Engineer: The target is Phosphoribosyl-AMP cyclohydrolase, and the binder is a 64-residue minibinder.
Target sequence: MPFQFNAWVAFALGGVLGSLLTSYTHQVSFTPPTPASPITQEEILQAQKEWGDAIVRIGKAHGNNAAYQILAENIVDALYAYDEGPILFKPTKAAKKQFRPTEAEAISYFVTGIVPEDQGFALQPWSKVRFENSKIAIDSDSAVAIGNYYFTNARTGQDLKVEYTFGYQKANSGKLLINLHHSSLPYKPSP
Starting binder sequence: DDDDDDLTPEEREERLAEVQALLAQFAKAKTNAEKREYRSQILDLWGQLTPEQKEQAAEQHRAQ

Predicted complex (target, then binder):
Amino acid sequence: MPFQFNAWVAFALGGVLGSLLTSYTHQVSFTPPTPASPITQEEILQAQKEWGDAIVRIGKAHGNNAAYQILAENIVDALYAYDEGPILFKPTKAAKKQFRPTEAEAISYFVTGIVPEDQGFALQPWSKVRFENSKIAIDSDSAVAIGNYYFTNARTGQDLKVEYTFGYQKANSGKLLINLHHSSLPYKPSP
Amino acid sequence: DDDDDDLTPEEREERLAEVQALLAQFAKAKTNAEKREYRSQILDLWGQLTPEQKEQAAEQHRAQ
């Protein structure tokens, strides 16, 4: 086998090699991912904080002429379950391409990209995101949270009140990943 | 103590070349794991670019 950095490739190809038995035939003893522990409310609150801080970071990176698009790509990849299956995403300021089932479409919503209507929601920029939860429902390794979040405009200090629903699943690593995100402006009755 | 304040002109050109090569490899990457690794390396080097170099690298990324 070539040595390439291909410990990763060799893992795929060399899984049956006898010399790997100690590290991998214990794979049966190792390999099953530890069953996910139940999601806790504290994990959801931390995931919300991480998401809010990430939105603020993207906008700050944009204003500092940093690699904000690459940062947004990493953030969406890290926080949303696009690598693990279907995502249900309807962001607030999406009128024509309302639903963003692919990772590239989600990135485009936050920082512009492949969806022409996108102005980059994270590029406002925002200085703070605060959650006001209405309900959190946990069922073992799955959870849904619904409520408001408030985006503080970094230039004006004014808040934009938005309604959210986040659904979560646990990755094999134990990290919470977003598999549902619906976000909308509150209904505003006519005067 | 900020490393990018101490770079020579030659080192600054080298950093841009490194970031541009990583951006090209990122554009050719076939798996999410490869993309994630290239993005991480680009982000680690980004602060060592001048503002003009950052704009060059950002435009390359957008154009790819």
Every structure and every verdict on binding here is computed; none is a measured affinity.

Engineer: The first trial makes one substitution in the starting binder, Lys54Arg, on helix 4. Is binding to the target diminished in this variant?

Analyst: No, it is predicted to be about the same, so the starting design stays as the parent sequence. The binder's Lys54 only grazes the target's Asn65. Arg54 reaches Asn64 as well, but just as lightly. Both side chains are long and positively charged, which probably explains why so little changes.

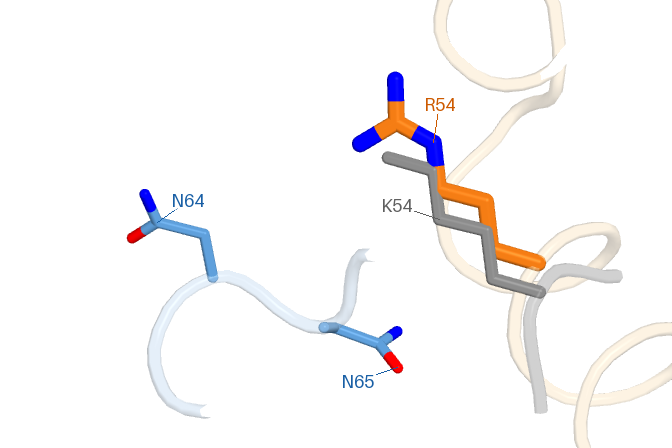
Close-up of Lys54Arg near the target's Asn64 and Asn65, with the old side chain in gray, the new one in orange and the target's residues in blue. Only one of the repeated predictions is pictured each time, with dashes for its possible hydrogen bonds; the discussion ignores those that don't recur across predictions.

Engineer: Next is Ser40Asn, on helix 3, made in the same parent sequence. Gain, loss or no change?

Analyst: A predicted gain, so Asn40 is carried forward. In the model, Ser40 has only slight contact with the target's Asn74, whereas Asn40 forms a hydrogen bond with it. The likely reason is that asparagine's amide is larger than serine's hydroxyl and suits a polar partner such as Asn74.

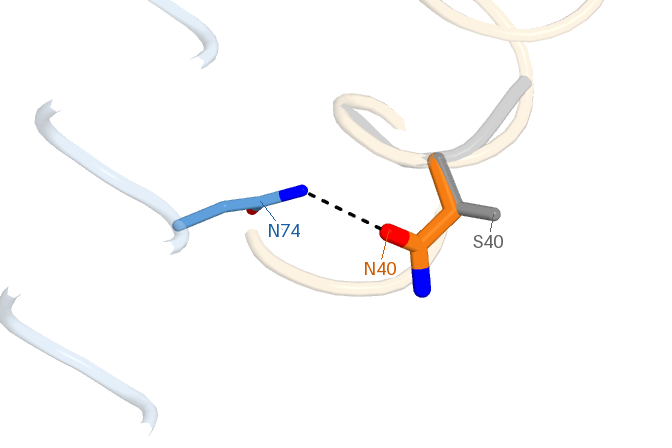
Close-up of Ser40Asn beside the target's Asn74.

Engineer: With Asn40 in place, the next substitution is Arg36Gly, also on helix 3. Characterise the binding outcome.

Analyst: Impaired binding, by prediction, so Arg36 stays. In the parent sequence, Arg36 forms salt bridges with the target's Asp77 and Asp83. Gly36 has no side chain to do this and is left with a faint contact to Asn74. The binder's Arg39 picks up a salt bridge with Glu73, but that does not make up the difference. Losing a positive charge opposite two acidic residues is the probable cause.

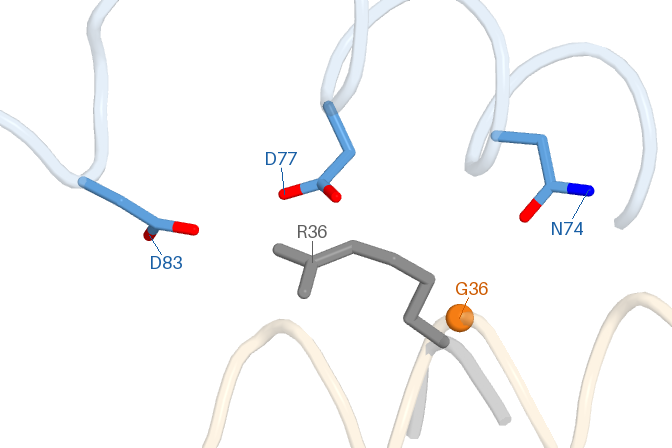
Close-up of Arg36Gly, with the target's Asn74, Asp77 and Asp83.

Engineer: Now three substitutions together: Asn32Tyr/Asn40His/Lys54Asn. The first two are on helix 3 and the third on helix 4. How would they change the interaction with the target?

Analyst: They would be expected to weaken it severely, and the parent sequence is kept. There, Asn32 lies against Asp83 and hydrogen-bonds to it, Asn40 hydrogen-bonds to Asn74, and Lys54 brushes Asn65. The variant's placement on the target can't be trusted, so its new contacts can't be read. Two polar contacts are put at risk at once, which may matter, but the trial cannot say which substitution does the harm.

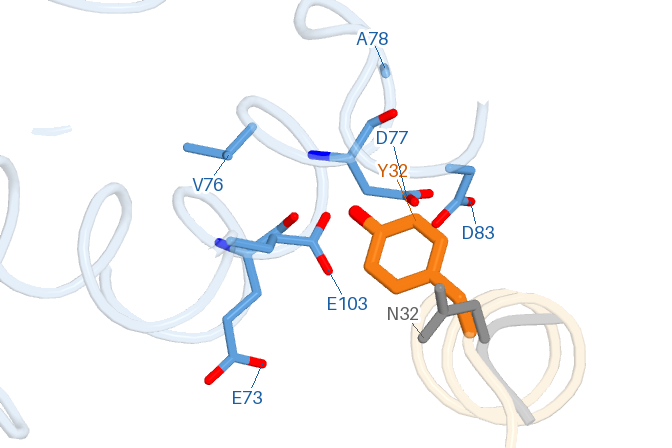
Close-up of Asn32Tyr, with the variant laid onto the earlier design's pose, near the target's Glu73, Val76, Asp77, Ala78, Asp83 and Glu103.

Engineer: I need a binder at least as good as the parent sequence. Does Arg62Val, on helix 4, clear that bar?

Analyst: No, it is predicted to fall short, and Arg62 is retained. Arg62 rests along the target's Gln69, while Val62 has only marginal contact with the same residue. Valine is much shorter and nonpolar, so it probably covers less of Gln69 and suits its polar side chain less well.

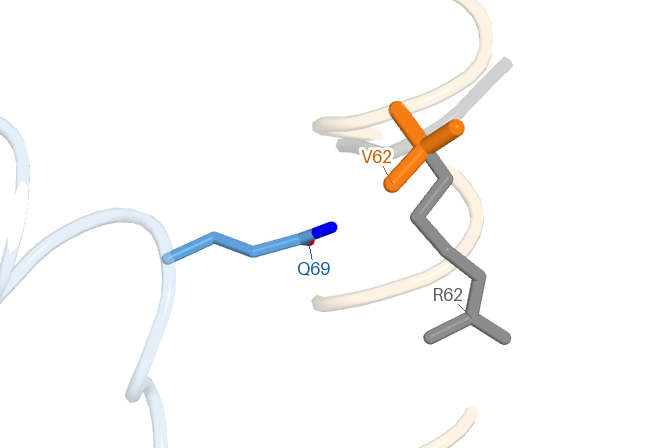
Close-up of Arg62Val at the target's Gln69.

Engineer: Glu55Ala is next, again on helix 4. Is binding to the target diminished?

Analyst: No, the prediction is about level with the parent sequence, which remains unchanged. Glu55 makes only a light contact with the target's Asn65, and Ala55 makes no lasting one. With so little contact to begin with, shortening the side chain probably costs little.

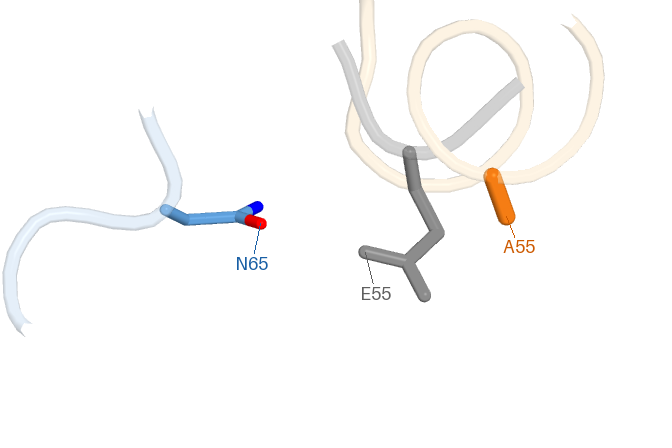
Close-up of Glu55Ala near the target's Asn65.

Engineer: Staying on helix 4, what about His61Phe: gain, loss or no change?

Analyst: A predicted loss, so His61 stays. It sits against the target's Ile70 and hydrogen-bonds to Glu73. Phe61 keeps the Ile70 contact and adds one with Gln69, but the hydrogen bond is gone. Elsewhere, the binder's Arg36 now lies against Asp77 and Arg39 gains a salt bridge with Glu73, yet the variant still comes out behind. Phenylalanine is aromatic like histidine but has no polar group for Glu73, which is the likely weakness.

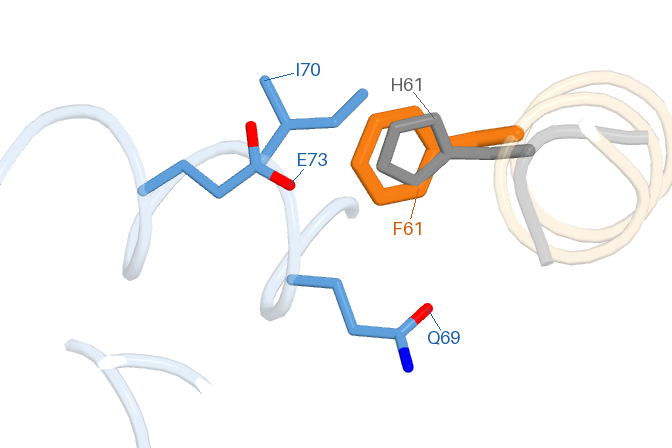
Close-up of His61Phe with the target's Gln69, Ile70 and Glu73.

Engineer: The next trial combines Arg36Gln/Arg39Gln on helix 3 with Lys54Met on helix 4. Characterise the binding outcome.

Analyst: Strongly impaired binding, by prediction, and none of the three is carried forward. In the parent sequence, Arg36 has salt bridges with Asp77 and Asp83. Arg39 has one with Asp77, hydrogen-bonds to Asn74 and lies against Ile70, Glu73 and Asn74. Lys54 contributes only a glancing touch on Asn65. The variant has no reliable pose, so its contacts are unknown. Removing three positive charges facing an acidic surface is a plausible cause, though the share of each substitution is unresolved.

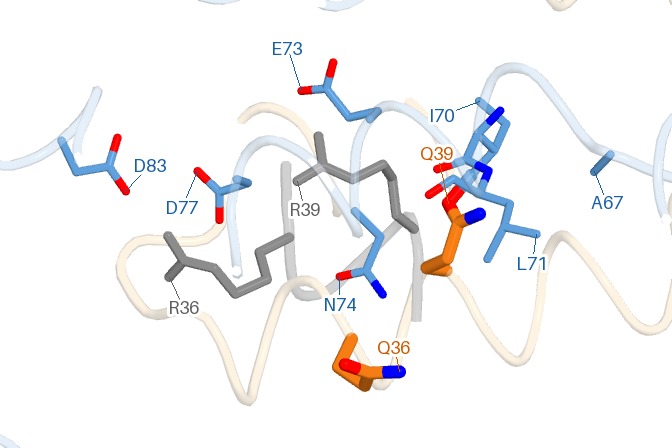
Close-up of Arg36Gln and Arg39Gln, with the target's Ala67, Ile70, Leu71, Glu73, Asn74, Asp77 and Asp83.

Engineer: Now a single substitution on helix 3, Leu43Lys. How would it change the interaction with the target?

Analyst: It would be expected to weaken it greatly, so Leu43 remains. Leu43 is nestled against the target's Ile70. The model does not settle on a dependable position for the Lys43 variant, so what replaces that contact is unclear. A charged side chain is probably a poor partner for a greasy residue like Ile70.

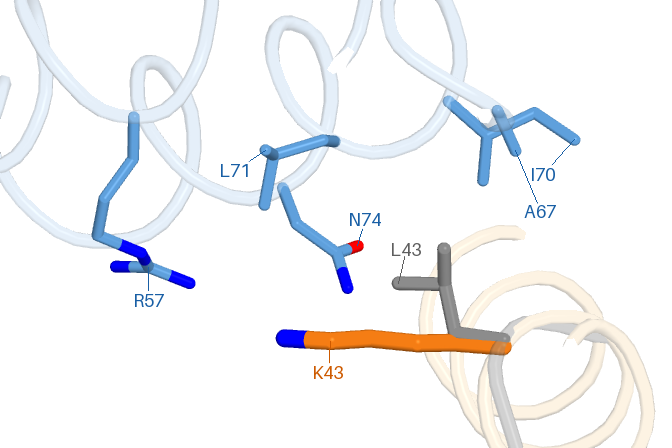
Close-up of Leu43Lys, with the variant laid onto the earlier design's pose, near the target's Arg57, Ala67, Ile70, Leu71 and Asn74.

Engineer: Another trio: Leu43Met/Trp46Tyr on helix 3 and Lys54Glu on helix 4. Does this variant at least match the parent sequence?

Analyst: No, it is predicted to fall far short, and the parent sequence stands. There, Leu43 meets Ile70, Trp46 covers Ala66 and Ala67, and Lys54 skims Asn65. The variant's pose is too uncertain to show what happens to these contacts. Tyrosine is smaller than tryptophan and may cover the two alanines less fully, but the three effects can't be separated.

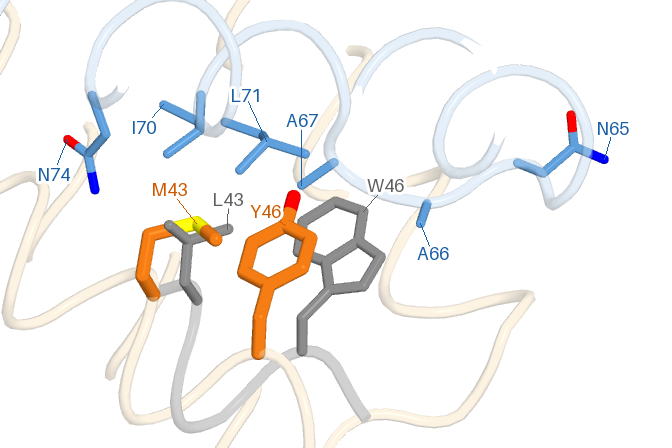
Close-up of Leu43Met and Trp46Tyr, with the target's Asn65, Ala66, Ala67, Ile70, Leu71 and Asn74.

Engineer: Next come Pro9Asp on helix 2, Asn32Arg on helix 3 and Lys54Arg on helix 4, written Pro9Asp/Asn32Arg/Lys54Arg. Is binding to the target diminished?

Analyst: No, it is predicted to be enhanced, and all three substitutions join the parent sequence. Asn32 had a hydrogen bond to Asp83. Arg32 instead forms salt bridges with Asp77, Asp83 and Glu103. Position 9 has no lasting contact with the target before or after, and Arg54 adds only a faint touch on Asn64 to the one on Asn65. Arg32's charge among three acidic residues is the likeliest source of the gain, but the trial does not isolate it.

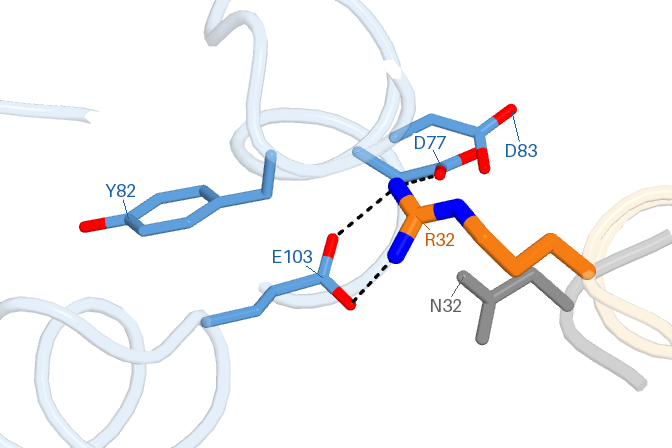
Close-up of Asn32Arg, with the target's Asp77, Tyr82, Asp83 and Glu103.

Engineer: With Asp9, Arg32 and Arg54 now in the parent sequence, the next substitution is Phe26Leu on helix 2. Gain, loss or no change?

Analyst: A large predicted gain, so Leu26 is carried forward. Phe26 only just meets the target's Glu73, while Leu26 lightly touches both Ile70 and Glu73. The binder's Arg39 also shifts, gaining a salt bridge with Glu73 but giving up its salt bridge with Asp77 and its hydrogen bond to Asn74. Leucine's smaller greasy side chain may suit the spot beside Ile70 better, though such light contacts don't fully account for so large a change.

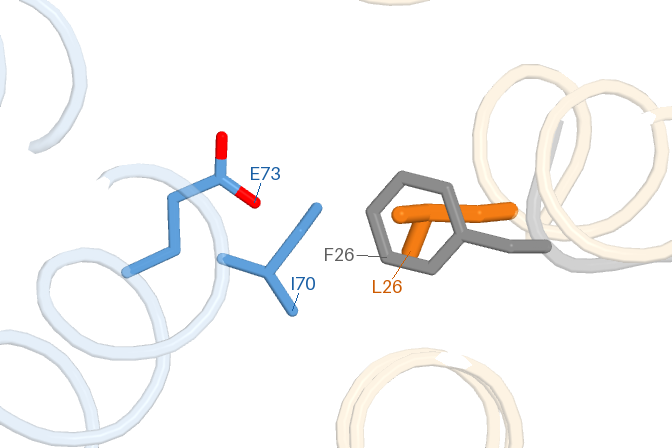
Close-up of Phe26Leu, with the target's Ile70 and Glu73.

Engineer: On top of Leu26, the next trial is Glu52Ala, on helix 4. Characterise the binding outcome.

Analyst: Essentially unchanged binding, by prediction, and Glu52 is kept. Neither Glu52 nor Ala52 has a lasting contact with the target. The position seems to lie outside the working interface, so losing its charge has little effect.

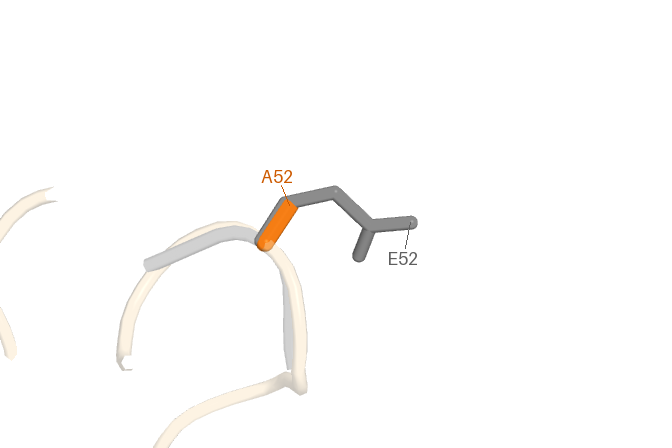
Close-up of Glu52Ala, where no target residue is close enough to be drawn.

Engineer: Back to helix 2, with Leu26Arg. How would it change the interaction with the target?

Analyst: It would be expected to weaken it greatly, so Leu26 stays. Arg26 keeps a slight contact with Glu73 but loses the one with Ile70. The binder's Arg39 swings back to its salt bridge with Asp77 and hydrogen bond to Asn74, giving up its salt bridge with Glu73. A charged side chain is probably a poor match for Ile70, although the contacts alone look too small to explain the whole drop.

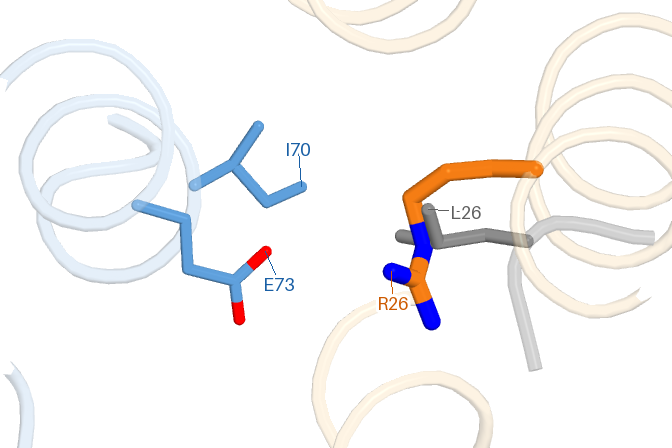
Close-up of Leu26Arg, with the target's Ile70 and Glu73.

Engineer: I'm looking for something that matches or beats the parent sequence. Does Ile42Ala, on helix 3, do so?

Analyst: No, it is predicted to do worse, and Ile42 is retained. Ile42 makes a small contact with the target's Ile70, which Ala42 does not hold. The binder's Trp46 also loses its hydrogen bond to the backbone of Asn65. Alanine is probably too small to fill the space isoleucine occupies.

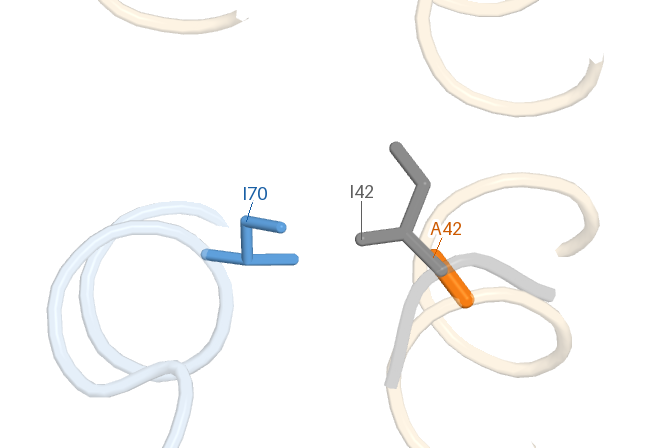
Close-up of Ile42Ala near the target's Ile70.

Engineer: Next is Leu43Phe, one position further along helix 3. Is binding to the target diminished?

Analyst: Yes, it is predicted to be diminished, so Leu43 remains. In the current parent sequence, Leu43 fits against the target's Ile70 and Leu71. Phe43 stays against Leu71 but trades Ile70 for Ala67. Both side chains are greasy, so the larger size of phenylalanine is the more likely problem.

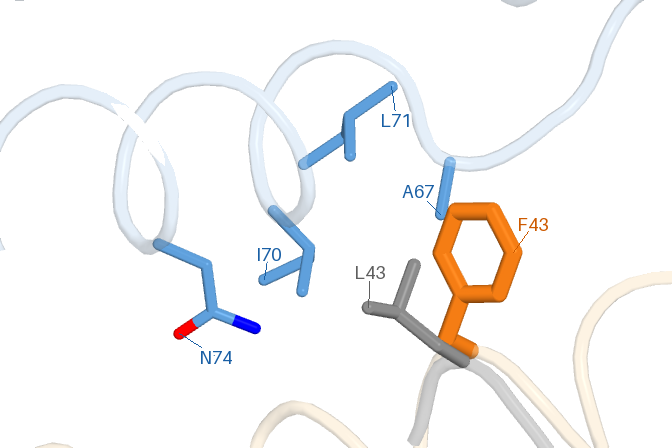
Close-up of Leu43Phe, with the target's Ala67, Ile70, Leu71 and Asn74.

Engineer: Now three substitutions on helix 3: Arg32Lys/Arg39Ile/Asn40Gln. Gain, loss or no change?

Analyst: A large predicted loss, so the parent sequence is unchanged. Arg32 has salt bridges with Asp77 and Asp83 and a hydrogen bond to the backbone of Asp77. Lys32 bridges Asp83 and Glu103 but loses Asp77. Ile39 still lies against Ile70 and Asn74 but lacks Arg39's salt bridge with Glu73. Gln40 merely grazes Asn74, where Asn40 hydrogen-bonds to it. The lost polar and charged contacts probably add up, but no single substitution can be blamed.

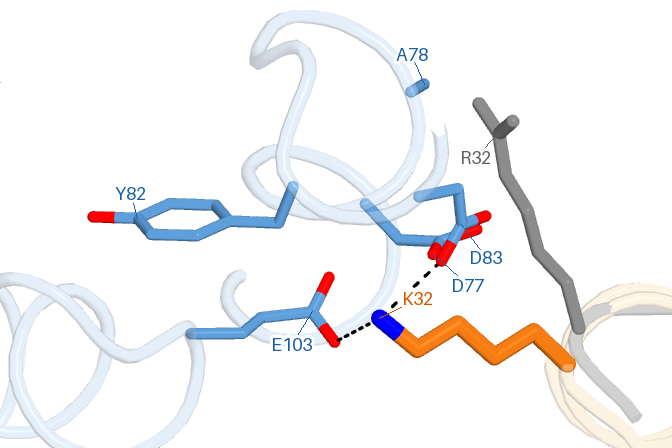
Close-up of Arg32Lys, with the target's Asp77, Ala78, Tyr82, Asp83 and Glu103.

Engineer: That was the last trial. Which design finishes best?

Analyst: The parent sequence that took on Phe26Leu. It carries Pro9Asp, Phe26Leu, Asn32Arg, Ser40Asn and Lys54Arg, and is predicted to bind far better than the starting design.
Final binder sequence: DDDDDDLTDEEREERLAEVQALLAQLAKAKTRAEKREYRNQILDLWGQLTPEQREQAAEQHRAQ

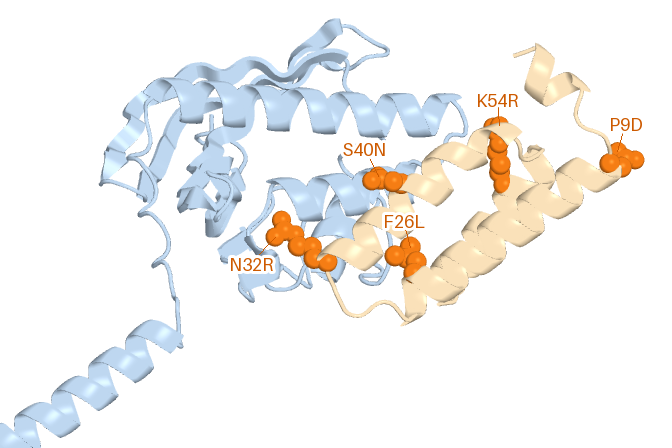
The whole final complex, with the target in pale blue, the binder in pale orange and the side chains that differ from the start as orange spheres.

Engineer: So what does this target want from a binder?

Analyst: The predictions favor a greasy centre flanked by positive charge, with helix 3 carrying most of the interface. Leucine is the best choice tried at 43, against the target's Ile70 and Leu71: lysine and phenylalanine each do worse there alone. Leucine also does best at 26, ahead of phenylalanine and far ahead of arginine. Isoleucine at 42 is preferred to alanine. Trp46 covers Ala66 and Ala67, but its replacement was tried only in company.

Around that centre, the target's Glu73, Asp77 and Asp83 favor arginine. At 36, glycine alone is a loss. At 32 and 39 the case for arginine is good but less certain, because every substitution there came with others. Asn40 suits the target's Asn74 better than serine does, while histidine and glutamine appeared only in losing combinations. On helix 4, His61 is worth keeping for its hydrogen bond to Glu73, and Arg62 for its cover of Gln69.

Positions 52 and 55 tolerate alanine, and 54 accepts lysine or arginine about equally, so little is expected from them. What to avoid is charge against Ile70, a side chain too bulky or too small for the greasy centre, and the loss of positive or hydrogen-bonding groups that face the acidic residues.